The binder covered a surface of the ribonuclease VapC from Actinomycetes where helices meet neighboring loops, and where nonpolar patches lie among charged side chains and exposed backbone. The binder was a nanobody of 113 residues, numbered here sequentially rather than by an antibody scheme. All structures and binding effects described below were computed, and none was measured.

Target sequence: MNFLFDTNVIAELTTRTKPDERVLAWFHSTPRPSRYVSVITIGEIEAGVAATPDSLRQARYAQALADVRHEYRSRIAVIGEPEAITYVAMHRRLKAAGTNIDPADALIAATALANDWTVATRNAKHFERTGASVVNPWDHAA

Starting nanobody: DVQLQASGGGSVQAGGSLRLSCVASQNNFEYYPFGWYRQVPGSQRERVALIVFDATLYAGSVEGRFTISRDNAKNSIYLQMNNLKPEDSAVYYCRATRGKKYWGQGTQVTVSS

Backbone model:
């Protein structure tokens, strides 16, 4: 089973001095080759670094981003044609149904659907209307 | 929970056709992704087709030969399999996804040379 980590999972694992023990236990239960991050998550972390006003904290977050790029260098999921096809179909149907979903979440869900992956996220309810398979590491039995 | 009932498997000669059907038990059927998967003994299930909203995706090994479709009035998903090859022989499963994955029972497809 392959996992696409949402930004909040990556942030928990890479920017916290003491990550949640349930998230750590879940993370260590996954094989390293099964762990993917979206290009959207890379973009969100980069934007977060640029927006950080404290120079010492910004340097720490920039280092966390560099570590994520290194660790996931062969496992960064791109938005190609299958992902784009899935995203546009999802966006049109959810918009028609009056469902408000953040574009980043929709792109991450479409990536997971196109690749048959499970989204790992703190915000499982945000993904319910997308139809993606979802796991919440904060619900893991410690 | 989603209950799925798959049918339509059988034996055919290479070059033949089969149509698989999967009946779903849930409301709002058109909003959930459905997939057809196949498995040979000793291997993991592989997805051959996905229908999600108005989009369809296919594995490269079946593209142009297999067609997934959905009939919302009948709560049914179909897999039309044309120009079948011996390597298409497998147990075929339908799957729905709604946060969790829900599997139908398998139906055997056997393609003889």
């Amino acid at each position: 089973m392959n996992f696409l980590f949402d930004t909040n999972v990556i942030a928990e694992l890479t920017t916290r001095t003491k990550p949640d023990e349930r998230v750590l236990a879940w993370f260590h239960s996954t094989p390293r080759p099964s762990r993917y991050v979206s290009v959207i998550t890379i973009g969100e972390i980069e934007a977060g670094v640029a927006a950080t006003p404290d120079s010492l904290r910004q340097a720490r977050y920039a280092q966390a981003l560099a570590d994520v790029r290194h660790e996931y260098r062969s496992r960064i999921a791109v938005i190609g044609e299958p992902e784009a096809i899935t995203y546009v179909a999802m966006h049109r149907r959810l918009k028609a149904a009056g469902t408000n979903i953040d574009p980043a979440d929709a792109l991450i869900a479409a990536t997971a659907l196109a690749n048959d992956w499970t989204v790992a996220t703190r915000n499982a309810k945000h993904f319910e209307r997308t139809g993606a398979s979802v796991v919440n590491p904060w619900d893991h039995a410690a | 929970d989603v209950q799925l009932q798959a049918s339509g498997g059988g034996s055919v000669q290479a070059g033949g056709s089969l149509r698989l059907s999967c009946v779903a038990s849930q409301n709002n059927f058109e909003y959930y992704p459905f997939g057809w998967y196949r498995q040979v003994p000793g291997s993991q299930r592989e997805r051959v087709a996905l229908i999600v909203f108005d989009a369809t995706l296919y594995a490269g090994s079946v593209e142009g030969r297999f067609t997934i479709s959905r009939d919302n009035a009948k709560n049914s998903i179909y897999l039309q399999m044309n120009n079948l090859k011996p390597e298409d022989s497998a147990v075929y499963y339908c799957r729905a996804t709604r946060g969790k994955k829900y599997w139908g029972q398998g139906t055997q497809v056997t393609v003889s040379s």

Each design made one change to the incumbent, the best design up to that point, and was compared with it. The starting nanobody was the first incumbent.

## Design 1: L50T

The change L50T replaced a CDR2 leucine that only grazed target L113. It was computed to be strongly unfavorable and was discarded. The binder could no longer be placed reliably on the target. So light a contact hardly explains this, although the leucine may have supported the nanobody's own binding surface.

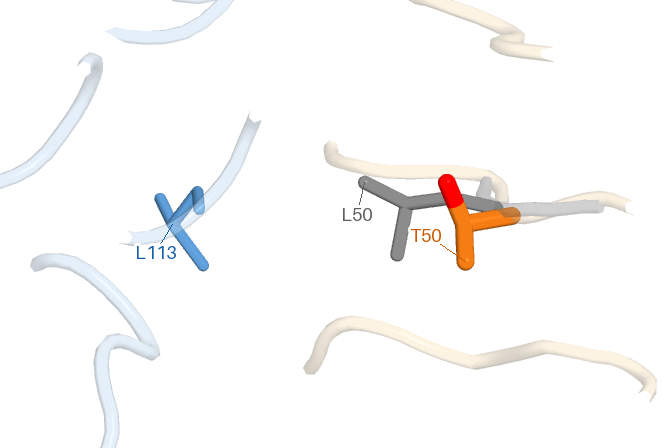
L50T beside target L113, with the old side chain in gray, the new one in orange and target residues in blue. Throughout, dashed lines are the polar contacts of just the one model drawn; only those that persist from model to model count as bonds in the text.

## Design 2: P33L

In CDR1, P33 rested against target L113 and G131. Changing it to leucine was computed to be highly unfavorable, and the incumbent stood. No dependable binding position emerged, possibly because the longer side chain did not fit so close to the target backbone.

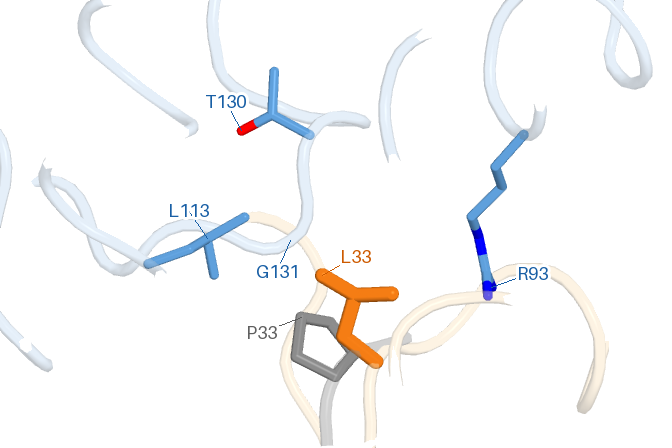
P33L with target R93, L113, T130 and G131.

## Design 3: F53Y

F53Y added a hydroxyl to a CDR2 ring that lay against target A89, M90 and R93. The change was computed to be favorable and was carried forward. The tyrosine kept A89 and R93 but left M90, while binder D54 gained a salt bridge with target R92. A more polar ring may suit this arginine-bearing helix, and the neighboring charge pair may also have helped.

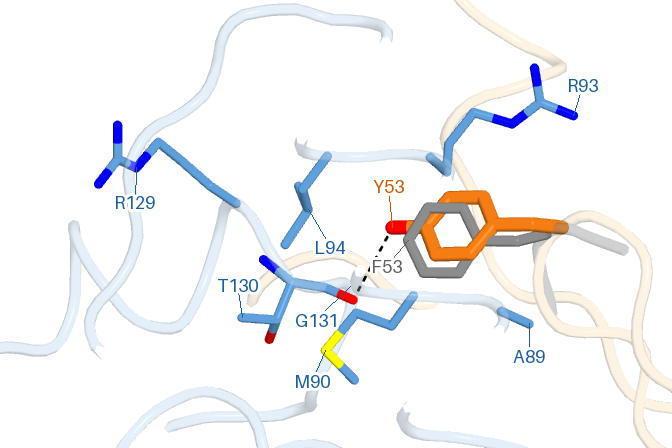
F53Y among target residues including A89, M90 and R93.

## Design 4: T97H

T97 in CDR3 had only light side-chain contact with target G131 and S133. Histidine in its place was computed to be strongly unfavorable and was rejected. The ring reached target L113, but binder K101 lost its contact with S133, suggesting that the extra bulk disturbed the fit of CDR3 along the target loop.

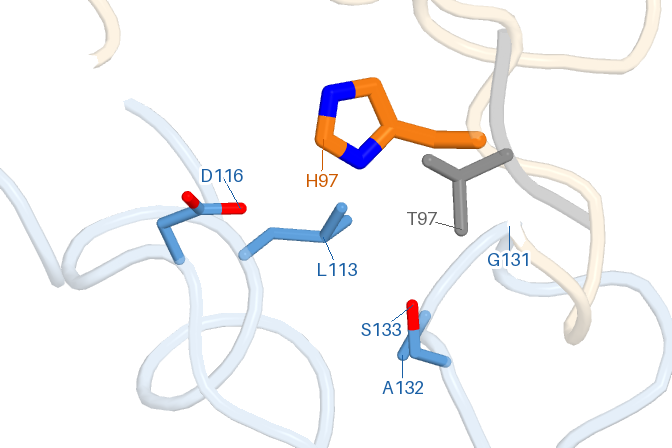
T97H with target L113, D116 and G131 to S133.

## Design 5: A55G

A55G removed a CDR2 methyl group that brushed target I85 and A89. This was computed to be favorable, giving a new incumbent that carried F53Y and A55G. The glycine remained just within reach of A89, and binder V52 gained contact with target M90. Less bulk or greater backbone freedom probably let the loop settle against the helix.

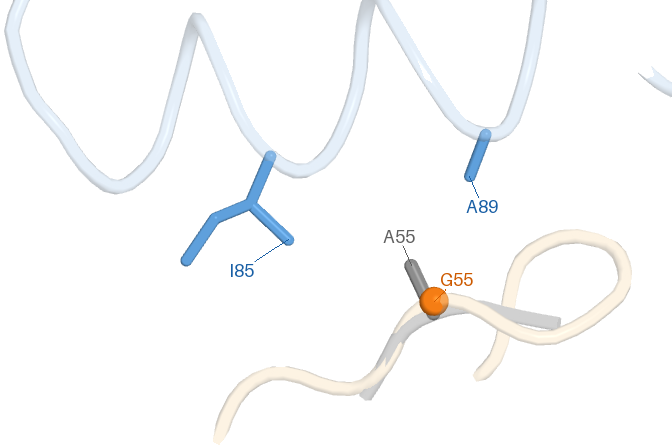
A55G next to target I85 and A89.

## Design 6: V52I

V52 in CDR2 sat against target A89 and M90, and V52I lengthened it by one carbon. The computed effect was neutral, so valine stayed. Isoleucine retained M90 but not A89, and the added nonpolar bulk apparently found nothing useful to fill.

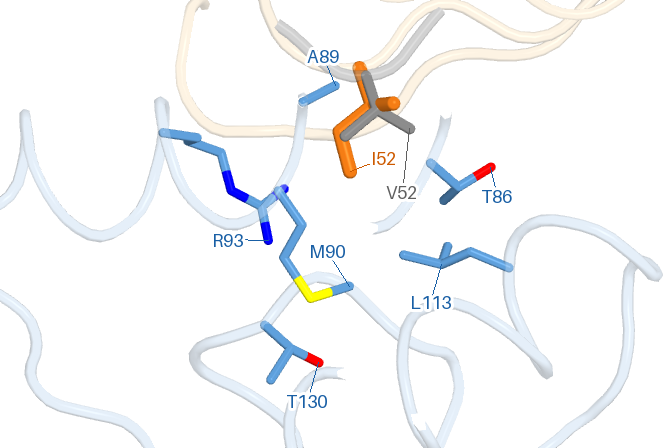
V52I with target residues including A89, M90 and L113.

## Design 7: P33T

P33T replaced the CDR1 proline that contacted target L113 and G131. The change was computed to be favorable and joined F53Y and A55G in the incumbent. Threonine kept both contacts and added hydrogen bonds to target R93 and the backbone of G131. Binder T97 gave up its own hydrogen bond to that backbone and settled against target A132 and S133. Unlike leucine, threonine was probably compact enough to fit while also satisfying nearby polar groups.

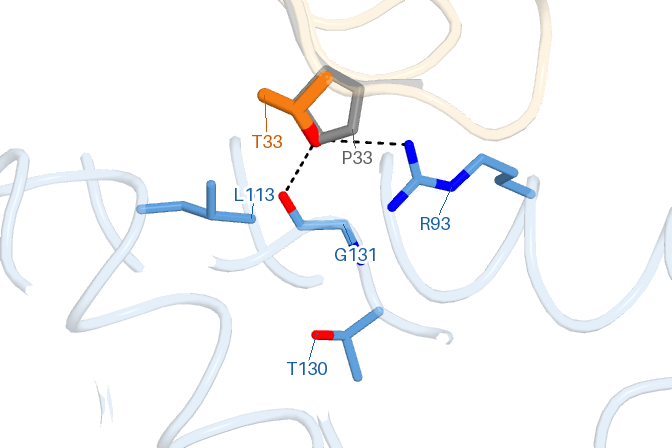
P33T with target R93, L113, T130 and G131.

## Design 8: T97G

T97G stripped away the CDR3 side chain that now lay against target A132 and S133. The result was computed to be markedly unfavorable, and threonine was retained. Glycine made only a faint contact with target G131. Together with the histidine result, this suggested a space that needed filling, but by a modest side chain.

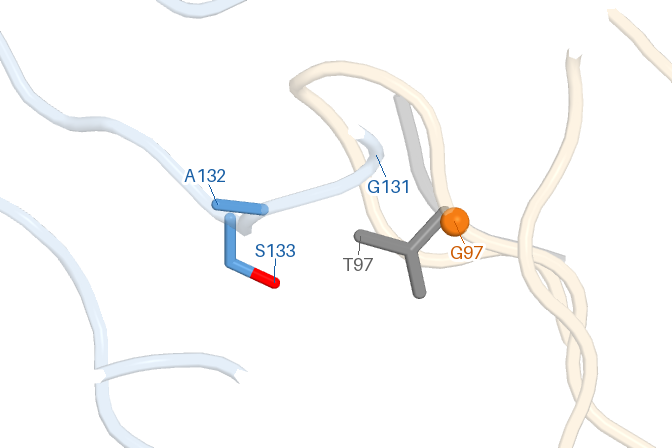
T97G beside target G131, A132 and S133.

## Design 9: Y31F

Y31 in CDR1 touched target A97 and hydrogen-bonded to target R93 through its own backbone. Removing its hydroxyl with Y31F was computed to make little difference, and the incumbent was kept. Phenylalanine merely skimmed target R93, A97 and G131, so the original contacts seemed to contribute little.

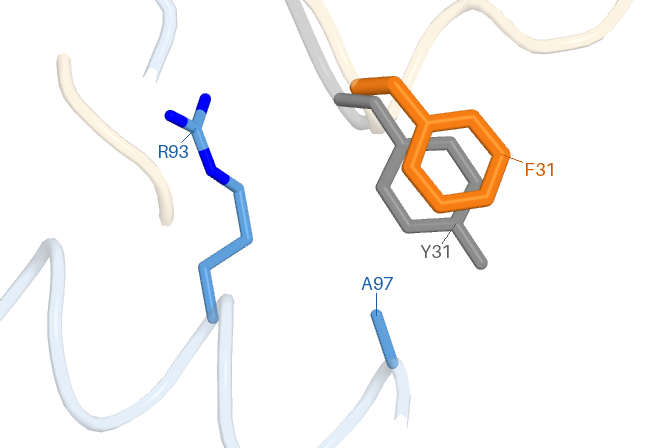
Y31F near target R93 and A97.

## Design 10: L57Y

L57 in CDR2 met a nonpolar patch formed by target P82, I85 and A114. L57Y was computed to be very unfavorable and was dropped. The placement of the binder became uncertain. A long, rigid ring with a polar tip may have been unable to use a patch that accommodated leucine.

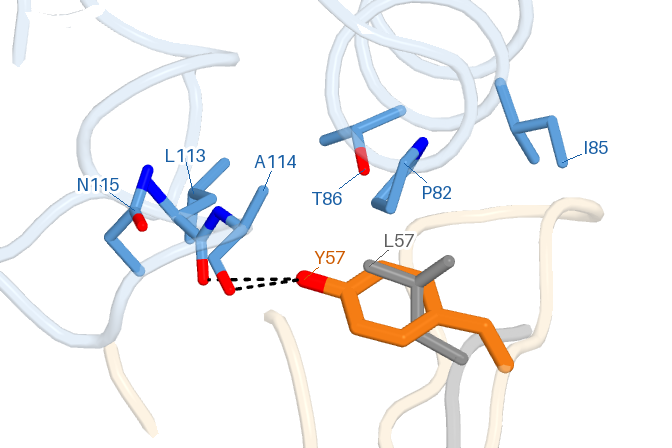
L57Y with target residues including P82, I85 and A114.

## Design 11: Y31N

Y31N put a small amide in place of the CDR1 tyrosine that contacted target R93 and A97. It was computed to be neither favorable nor unfavorable and was not adopted. Asparagine made only glancing contacts with target R93 and G131, and binder R98 came close to the similarly charged R93. As with phenylalanine, the position appeared tolerant.

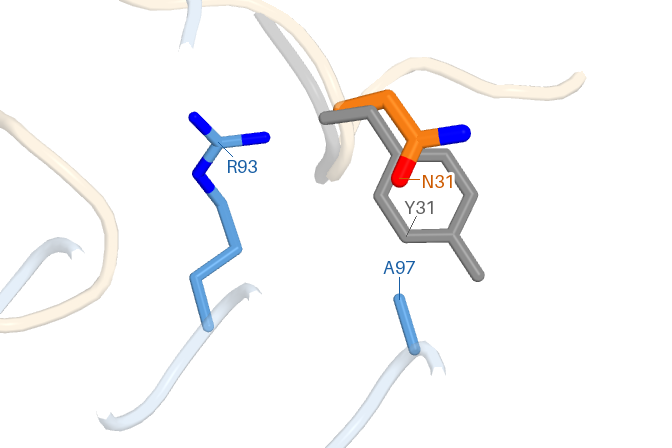
Y31N near target R93 and A97.

## Design 12: G99S

G99 in CDR3 formed backbone-to-backbone hydrogen bonds with target A132 and V134. The change to serine was computed to be unfavorable, leaving the incumbent in place. Those bonds survived, but other contacts shifted. Binder Y31 gained a hydrogen bond to target R129, and binder V52 moved from target A89 toward T86. Binder R47 and Y53 lost close contact with target D116 and R92, respectively. A side chain here may have nudged the interface without adding useful contacts of its own.

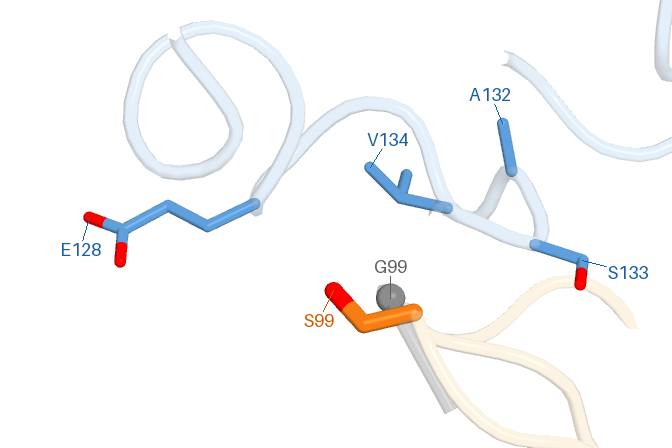
G99S with target E128, A132, S133 and V134.

## Design 13: G99I

G99I gave a branched, nonpolar side chain to the same glycine, whose backbone paired with target A132 and V134. The outcome was computed to be neutral, and glycine remained. Isoleucine preserved the pairing and lay against target F127, E128 and V134. Binder R47 again eased away from target D116, and binder V52 exchanged target A89 and M90 for T86 and L113. The isoleucine's own contacts may have repaid a cost that serine could not.

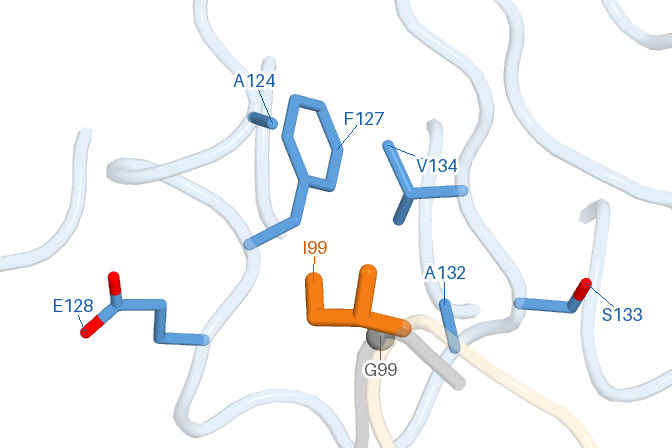
G99I with target residues including F127, E128, A132 and V134.

## Design 14: R95Y

R95 in CDR3 formed a salt bridge with target D116. Replacing it with tyrosine was computed to be strongly unfavorable, and the arginine was kept. The tyrosine hydrogen-bonded to target S133 instead, binder T97 lost its contacts with A132 and S133, and binder R98 approached the positive charge of target R129. A neutral hydrogen bond was probably a poor substitute for the charge pair.

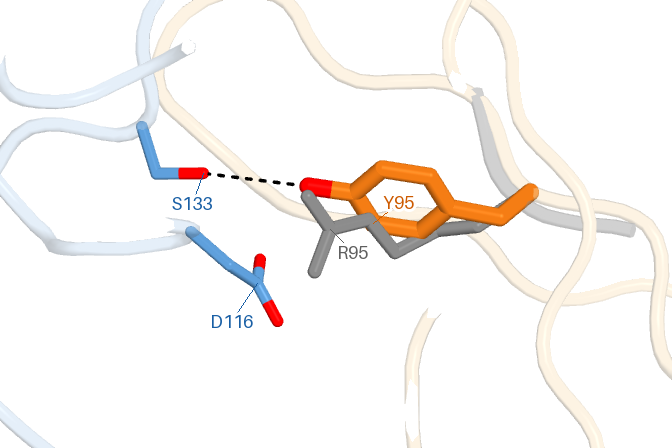
R95Y with target D116 and S133.

## Design 15: D54Y

D54Y exchanged the CDR2 aspartate, which formed a salt bridge with target R92, for an aromatic ring. The computed effect was large and unfavorable, so the incumbent held. The binder shifted, with the tyrosine lying against target A89, M90 and R93 and hydrogen-bonding to the backbone of T130. Binder R47 gained a salt bridge with target D116, and binder K101 a hydrogen bond to target T118. However, binder T33 lost target L113, and binder V52 lost A89 and M90. The new contacts apparently could not offset the lost charge pair and the displaced fit.

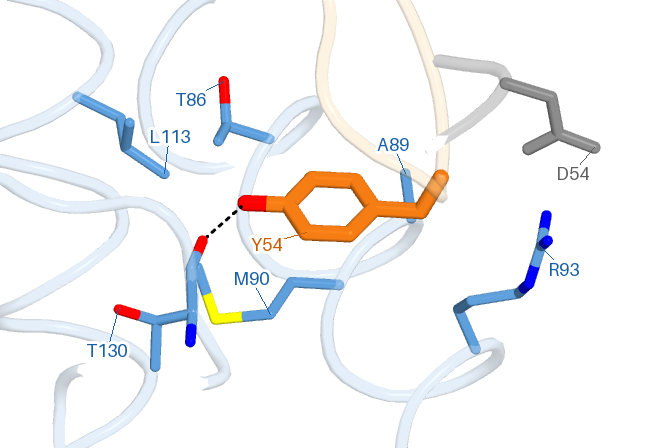
D54Y, with the old binder laid onto the new pose, among target residues including A89, M90, R93 and T130.

## Overall result

The best design was that from design 7, carrying P33T, F53Y and A55G. It was computed to be far more favorable than the starting nanobody, and its interface was predicted with confidence.

Final nanobody: DVQLQASGGGSVQAGGSLRLSCVASQNNFEYYTFGWYRQVPGSQRERVALIVYDGTLYAGSVEGRFTISRDNAKNSIYLQMNNLKPEDSAVYYCRATRGKKYWGQGTQVTVSS

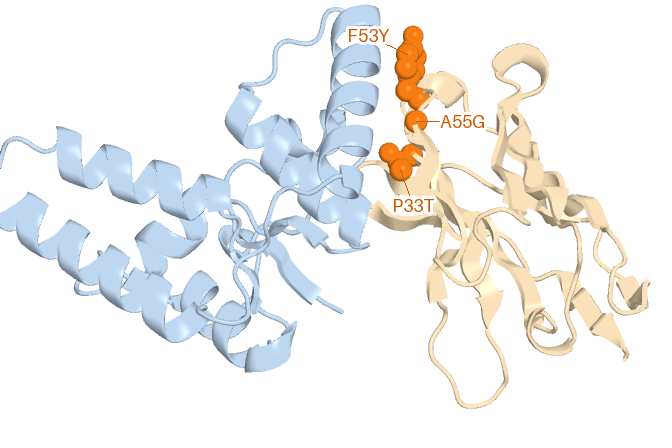
The whole final complex, with the target in pale blue, the binder in pale orange and side chains that differ from the start as orange spheres.

## What the predictions favored

The predictions favored opposite charges at two sites, with binder R95 facing target D116 and binder D54 facing target R92. Framework residues Y37 and R47, which were never varied, added hydrogen bonds to target D116 and to the backbone of L113 and A114, respectively.

Along the target helix, the preferred CDR2 had valine or isoleucine at 52, tyrosine at 53, glycine at 55 and leucine at 57. Near the target loop from G131 to V134, the predictions favored compact threonines at binder positions 33 and 97, with backbone pairing from position 99, where glycine and isoleucine did about equally well. Binder position 31 tolerated both substitutes tested.

The changes predicted to be worth avoiding were added bulk at binder positions 33, 57 and 97, loss of the side chain at 97, serine at 99, threonine in place of L50, and tyrosine in place of either D54 or R95.